The target is a response regulator from an unclassified bacterium, and the sequence used here may be just one domain of it. Proteins of this family typically relay signals in two-component systems.

Target sequence: MDGMKVLIVEDEGALASLLVQALHNEGCEVALARDGIDCMNKVTGFGPDVIVMDIMMPKLDGIDTTRLIRRNHGYDSTVIVALSARTDSATKQEMLAAGADLFFDKPFVMSRLVEEIREAVATRAGFPWLRGKDR

The site combines a patch of small side chains at Ala97, Ala98 and Gly99, the acidic Asp76, Asp101, Glu116 and Glu119, and a nonpolar stretch running from Ala120 and Thr123 to Phe127 and Trp129. The binder is an 82-residue minibinder that meets this surface with its second and third helices.

Starting binder: HPMTIKEKEKELKKIKKELEKLIKKIEKFLEKHESTRLRFILNRAKYLRVRIVEGGVREDVELIRQYYKEQKKAGKELMKEQ

Every structure and binding outcome here is a prediction from modeled complexes, not a measurement. Each trial is made on, and compared with, the working design, meaning the best so far.

## Trial 1: Tyr47 and Glu70

What happens when the binder takes Y47W and E70N? The pair is predicted to be very harmful. Binder Tyr47 lies against the target's Arg70, Ala97, Ala98 and Gly99, and binder Glu70 rests on Trp129. Tryptophan may be too bulky for that patch and asparagine too short to reach, but the variant has no reliable pose to check.

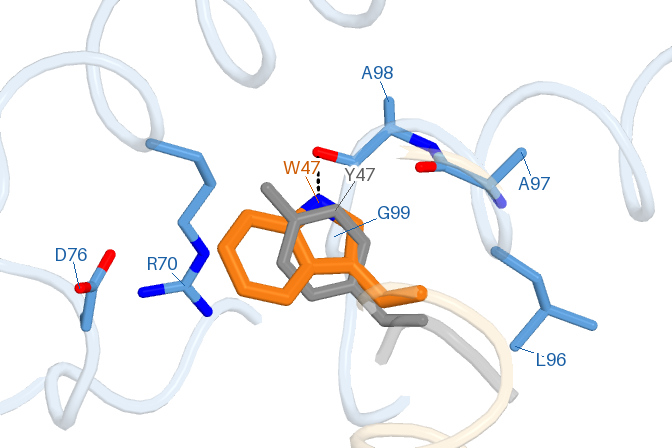
Y47W near target Arg70 and Ala97 to Gly99, with the old side chain in gray, the new one in orange and target residues in blue. In every panel, a dashed line is a polar contact in that particular model; the description keeps to bonds found in a majority of the models.

## Trial 2: Thr36 and Gln66

How do T36S and Q66F fare? Together they are predicted to be severely damaging. Binder Thr36 sits against target Glu116 and Glu119, while Gln66 only grazes Trp129. Serine gives up a methyl group and phenylalanine adds a large ring, but with no dependable complex, neither can be singled out.

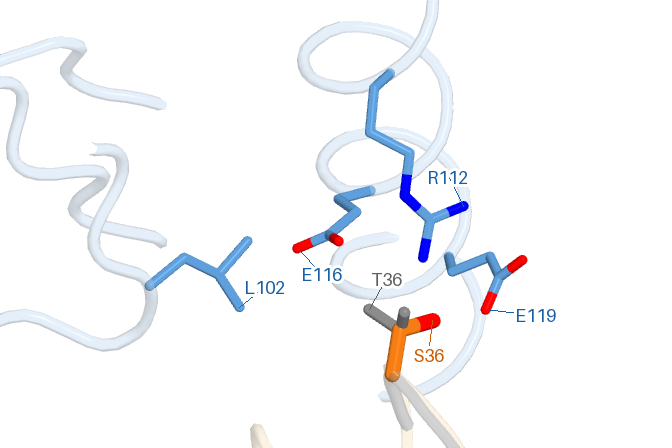
T36S laid onto the earlier pose, near target Glu116 and Glu119.

## Trial 3: Gln71

What does Q71Y do alone? It is predicted to be helpful, and joins the working design. Gln71, on the binder's third helix, has no lasting target contact, whereas tyrosine reaches the target's Leu130. Covering that nonpolar side chain with a ring plausibly outweighs the losses elsewhere: binder Arg37 leaves Thr123, Arg39 drops its salt bridge to Glu116, and Arg44 its hydrogen bond to the Ser77 backbone.

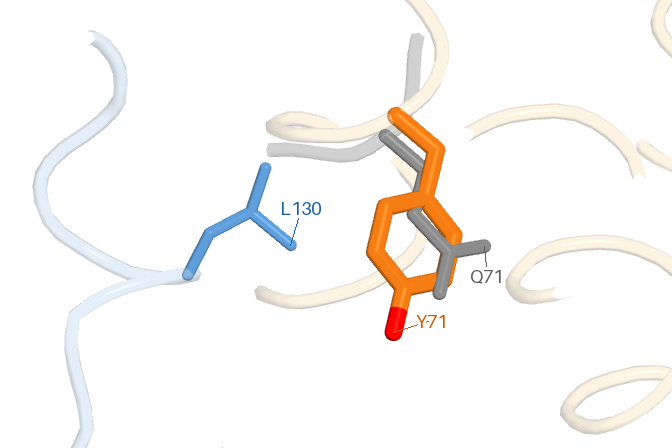
Q71Y beside target Leu130.

## Trial 4: Glu70 and Glu77

Where do E70K and E77L lead? This combination is predicted to be harmful. Binder Glu70 leans on target Phe127 and Trp129, and Glu77 brushes Phe127. Neither replacement keeps a steady contact, so the likely cost is less cover for those rings. Even leucine, a natural partner for an aromatic, fails to engage.

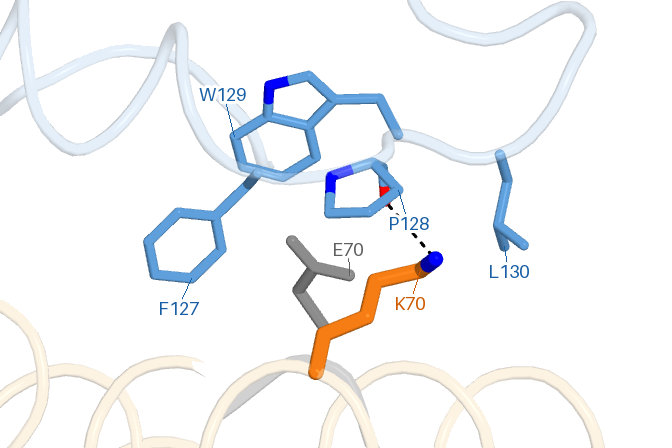
E70K near target Phe127 and Trp129.

## Trial 5: Arg37 and Phe40

What comes of R37Q with F40R? The change is predicted to be highly damaging, and no credible pose emerges. Binder Arg37 forms a salt bridge with target Glu119, which neutral glutamine cannot do. Binder Phe40 nestles among Val79, Asp101, Ala120 and Thr123, a largely uncharged spot that may suit arginine poorly.

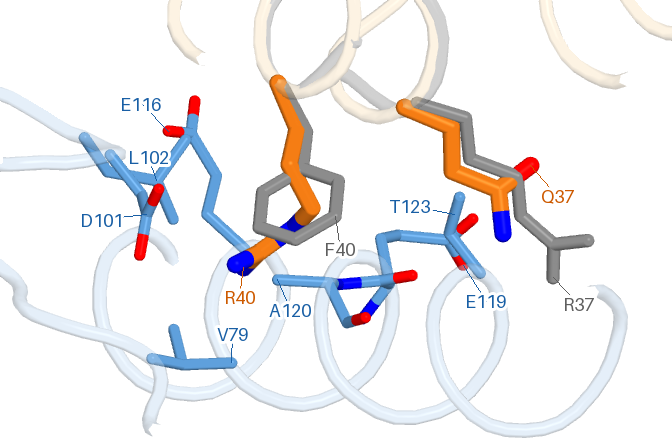
F40R and R37Q laid onto the earlier pose, near target Val79, Asp101, Glu119, Ala120 and Thr123.

## Trial 6: Arg44

What is the effect of R44T? This single swap is predicted to be very harmful, leaving the binder without a convincing placement. Although close to the target's positive Arg70, binder Arg44 makes a salt bridge with Asp101 and hydrogen bonds to the backbone of Asp76 and Thr78. Short, neutral threonine presumably cannot sustain that network.

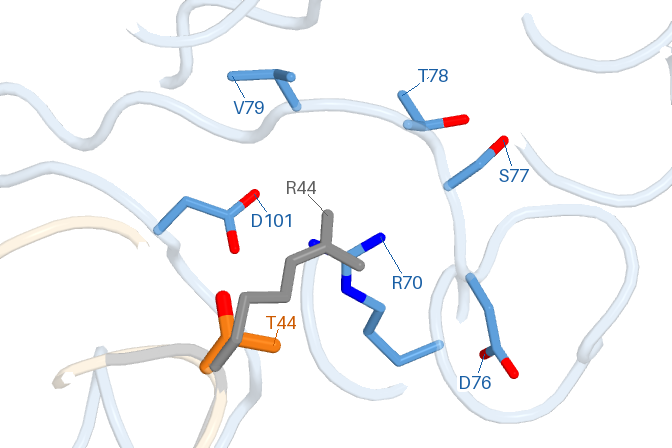
R44T laid onto the earlier pose, near target Asp76, Thr78 and Asp101.

## Trial 7: Phe40 and Tyr47

How does the binder respond to F40Y and Y47M? The two are predicted to be strongly damaging. Binder Tyr40 keeps the target's Asp101, Ala120 and Thr123 but loses Val79. Met47 retains only Gly99, giving up Arg70, Ala97 and Ala98. That larger loss suggests a flexible chain is a poor substitute for a flat ring, though the swaps are not separated here.

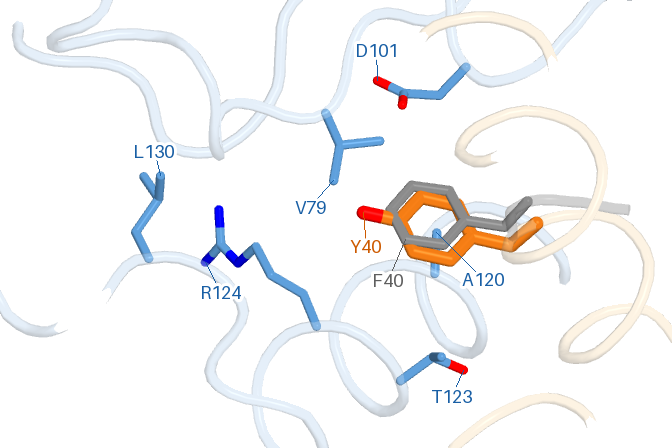
F40Y among target Val79, Asp101, Ala120 and Thr123.

## Trial 8: Gln66 and Tyr71

What about Q66A with Y71E? The pairing is predicted to be very harmful. In the working design, binder Gln66 touches target Trp129 and Tyr71 covers Leu130. The variant has no trustworthy pose, but shortening one side chain and charging the other probably leaves this greasy patch poorly matched.

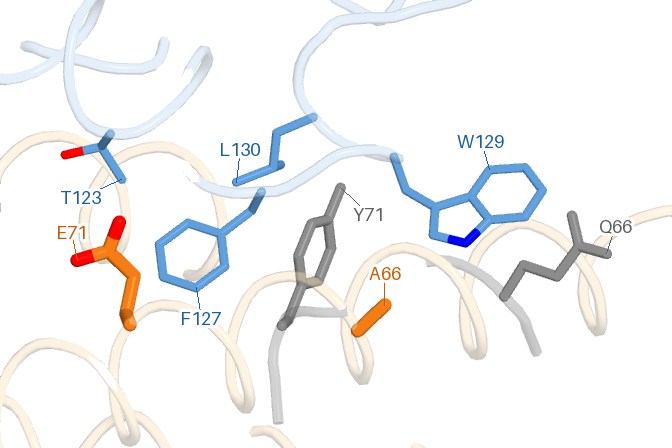
Y71E and Q66A laid onto the earlier pose, near target Trp129 and Leu130.

## Trial 9: Arg39 and Phe40

How do R39K and F40Y work out? They are predicted to be advantageous, and both carry forward. Binder Arg39 has no stable contact at this stage, while lysine pairs with target Glu116 despite the nearby positive Arg112. Tyr40 again trades away Val79, now reaching Arg124 as well, and binder Glu34 gains a salt bridge to Arg112.

Neither swap can claim the credit alone, but F40Y's presence here points to Y47M as the likelier problem in trial 7.

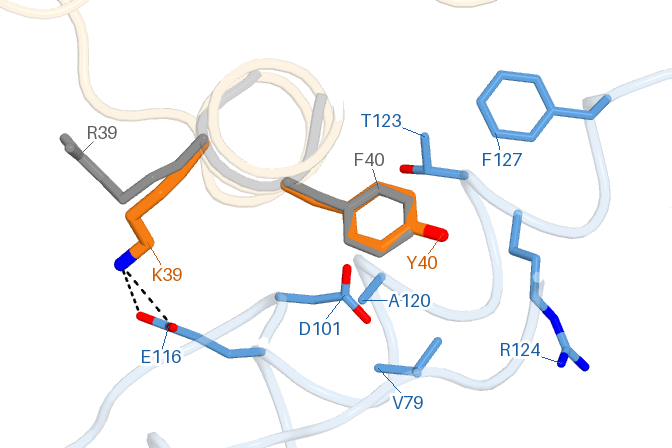
F40Y and R39K near target Asp101, Glu116, Ala120, Thr123 and Arg124.

## Trial 10: Phe29 and Tyr47

What follows from F29V and Y47F? This pair is predicted to be helpful, so the working design takes both. Position 29, on the binder's first helix, makes no steady target contact before or after. Phe47 keeps tyrosine's hold on target Arg70 and Ala97 to Gly99, suggesting that the hydroxyl is dispensable.

Elsewhere, binder Arg51 gains a hydrogen bond to the target's Arg70 backbone and Leu63 meets His73, though Glu34 moves near the like-charged Glu116. The helices may be settling more snugly, and either swap could be responsible.

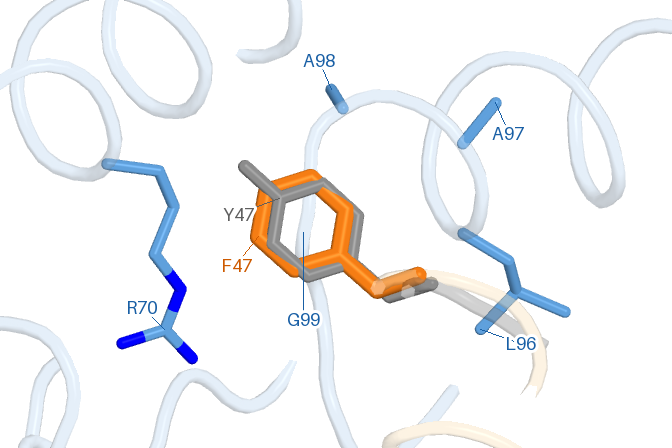
Y47F against target Arg70, Ala97, Ala98 and Gly99.

## Trial 11: Lys76

What does K76E change? It is predicted to be harmless, with no clear gain, and is not kept. Neither lysine nor glutamate at this spot on the binder's third helix engages the target, which probably explains why reversing the charge matters so little.

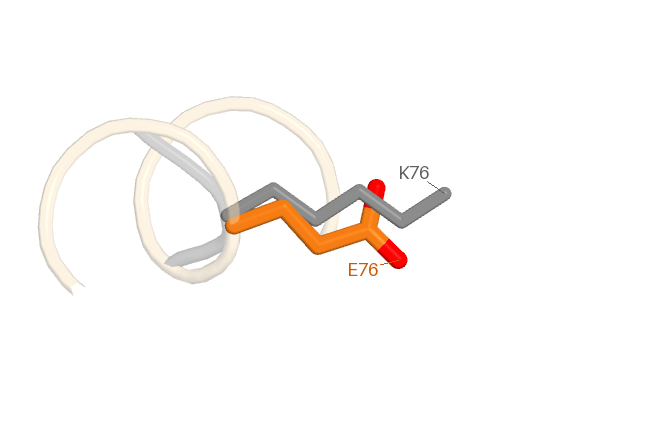
K76E, with no target residue close enough to draw.

## Trial 12: Arg58

And what of R58K? The swap is predicted to be tolerated, but ranks about level and is left behind. It preserves the positive charge in a binder loop where neither side chain makes lasting contact with the target.

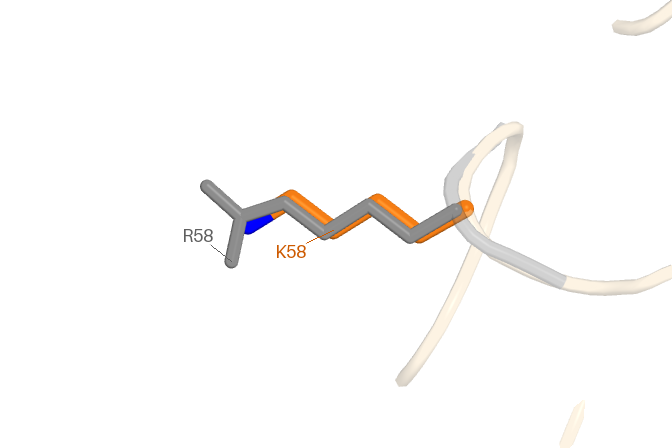
R58K, with no target residue near enough to show.

## Trial 13: Ile41 and Arg44

How do I41N and R44D play out? Jointly they are predicted to be severely damaging. Binder Ile41 touches target Thr123 and Phe127, but asparagine finds no steady partner. Asp44 abandons arginine's network and meets target Met110 in a different pose. Repulsion from Asp101 may help displace the binder, so the new hydrogen bond to Met110's backbone is little consolation.

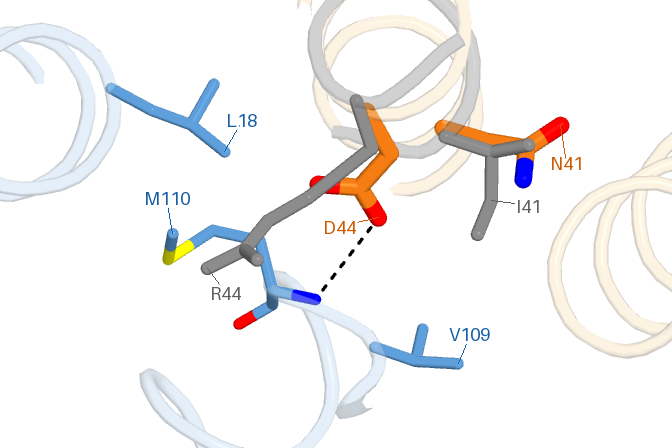
R44D and I41N with the old binder laid onto the new pose, near target Leu18, Val109 and Met110.

## Trial 14: Arg37 and Tyr67

What do R37L and Y67S bring? They are predicted to be very harmful, and the modeled complex becomes uncertain. Leucine cannot keep binder Arg37's salt bridge to target Glu119. Serine is probably too small to replace Tyr67, which hydrogen bonds to Asp76 while lying against Trp129.

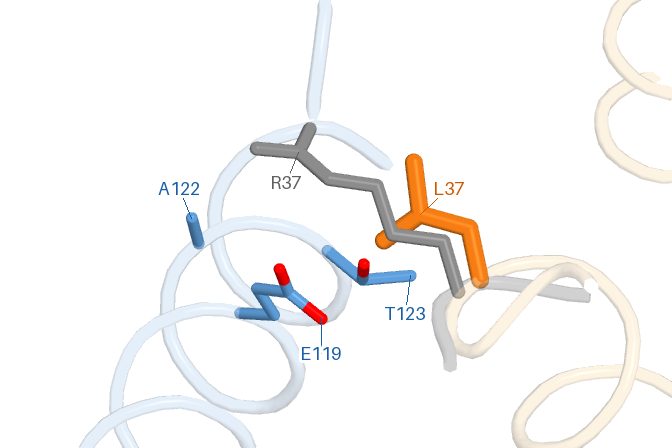
R37L near target Glu119, Ala122 and Thr123.

## Trial 15: Thr36 and Tyr67

Where do T36V and Y67R leave the design? The combination is predicted to be damaging. Binder Val36 keeps threonine's contacts with target Glu116 and Glu119. Arg67 forms a salt bridge with Asp76 but loses Trp129, and binder Ile41 and Glu70 both slip off Phe127. Binder Arg37 regains Thr123, yet the new contacts apparently do not repay the lost aromatic ones.

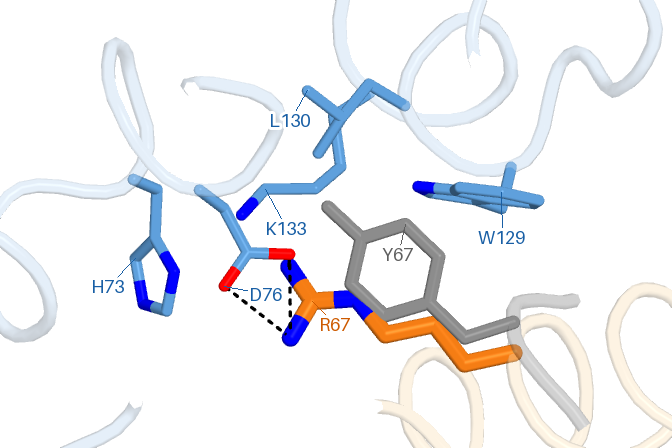
Y67R near target Asp76 and Trp129.

## Trial 16: Arg37

What does R37M do by itself? It is predicted to be strongly harmful. Binder Met37 still touches target Glu119 and adds Thr123, but the salt bridge is gone. Despite gains at binder Thr36 and Glu77, Tyr40 loses Arg124, Ile41 loses Phe127 and Tyr67 loses Trp129. Arginine's charge seems to help seat the whole interface, consistent with the poor showing of the glutamine and leucine variants.

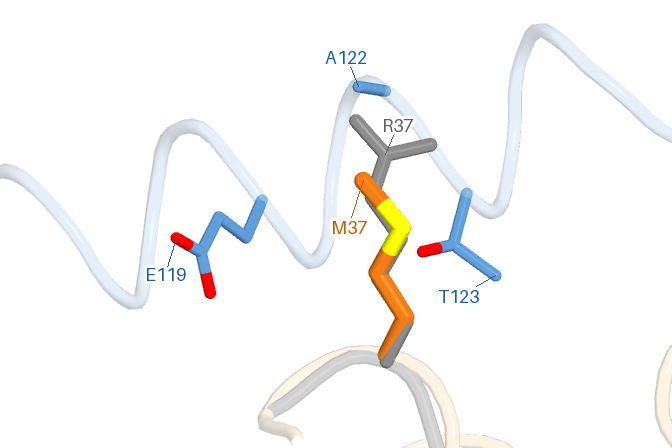
R37M beside target Glu119 and Thr123.

## Trial 17: Tyr40 and Leu63

How do Y40S and L63F turn out? These swaps are predicted to be highly damaging, with no firm pose to inspect. Serine would likely leave a gap where binder Tyr40 meets target Asp101, Ala120, Thr123 and Arg124. Phenylalanine might also crowd the target's His73, which Leu63 touches.

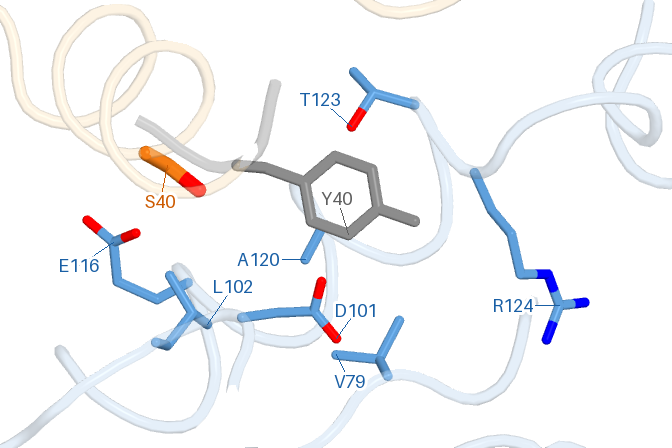
Y40S near target Asp101, Ala120, Thr123 and Arg124.

## Trial 18: Arg44 and Phe47

What results from R44L and F47L? The pair is predicted to be very harmful, and the binder's position is unresolved. Leucine offers neither Arg44's charge and hydrogen bonds around target Asp101 nor Phe47's flat face for Ala97 to Gly99. Either loss could explain the result.

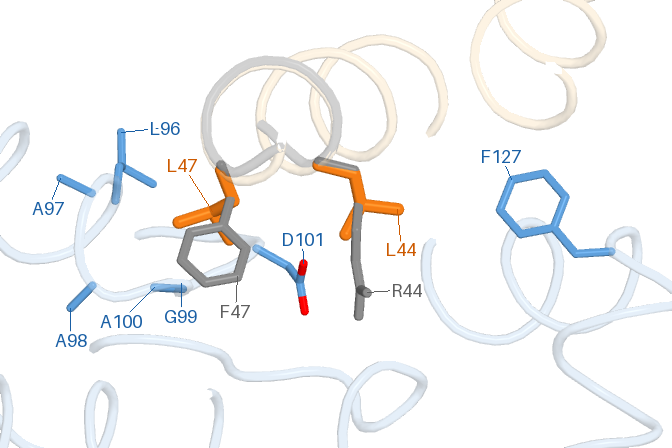
R44L and F47L laid onto the earlier pose, near target Ala97, Ala98, Gly99 and Asp101.

## What this target wants

The best design comes from trial 10 and carries F29V, R39K, F40Y, Y47F and Q71Y. It is predicted to be far better than the start, with a confidently modeled interface.

Final binder: HPMTIKEKEKELKKIKKELEKLIKKIEKVLEKHESTRLKYILNRAKFLRVRIVEGGVREDVELIRQYYKEYKKAGKELMKEQ

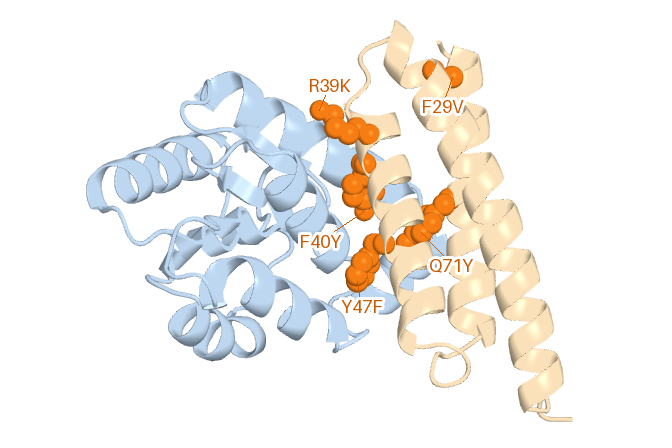
The final complex, with the target in pale blue, the binder in pale orange and the side chains that differ from the start as orange spheres.

On the binder's second helix, the predictions favor Arg37 facing target Glu119 and Arg44 tying Asp101 to the neighboring backbone, the clearest requirements from single swaps. They also favor Lys39 near Glu116, tyrosine at 40 over Ala120 and Thr123, and phenylalanine at 47 across Ala97 to Gly99, though that evidence comes from pairs.

On the third helix, they favor covering the target's nonpolar residues. Tyr67 spans Asp76 and Trp129, while Tyr71, which first meets Leu130, ends up on Phe127 alongside binder Ile41 and Glu70. Binder positions 58 and 76 appear forgiving.

The predictions argue against removing the positive charge at 37 or 44, shrinking the rings at 40 and 47, enlarging 47 to tryptophan, or trading the tyrosines at 67 and 71 for charged side chains.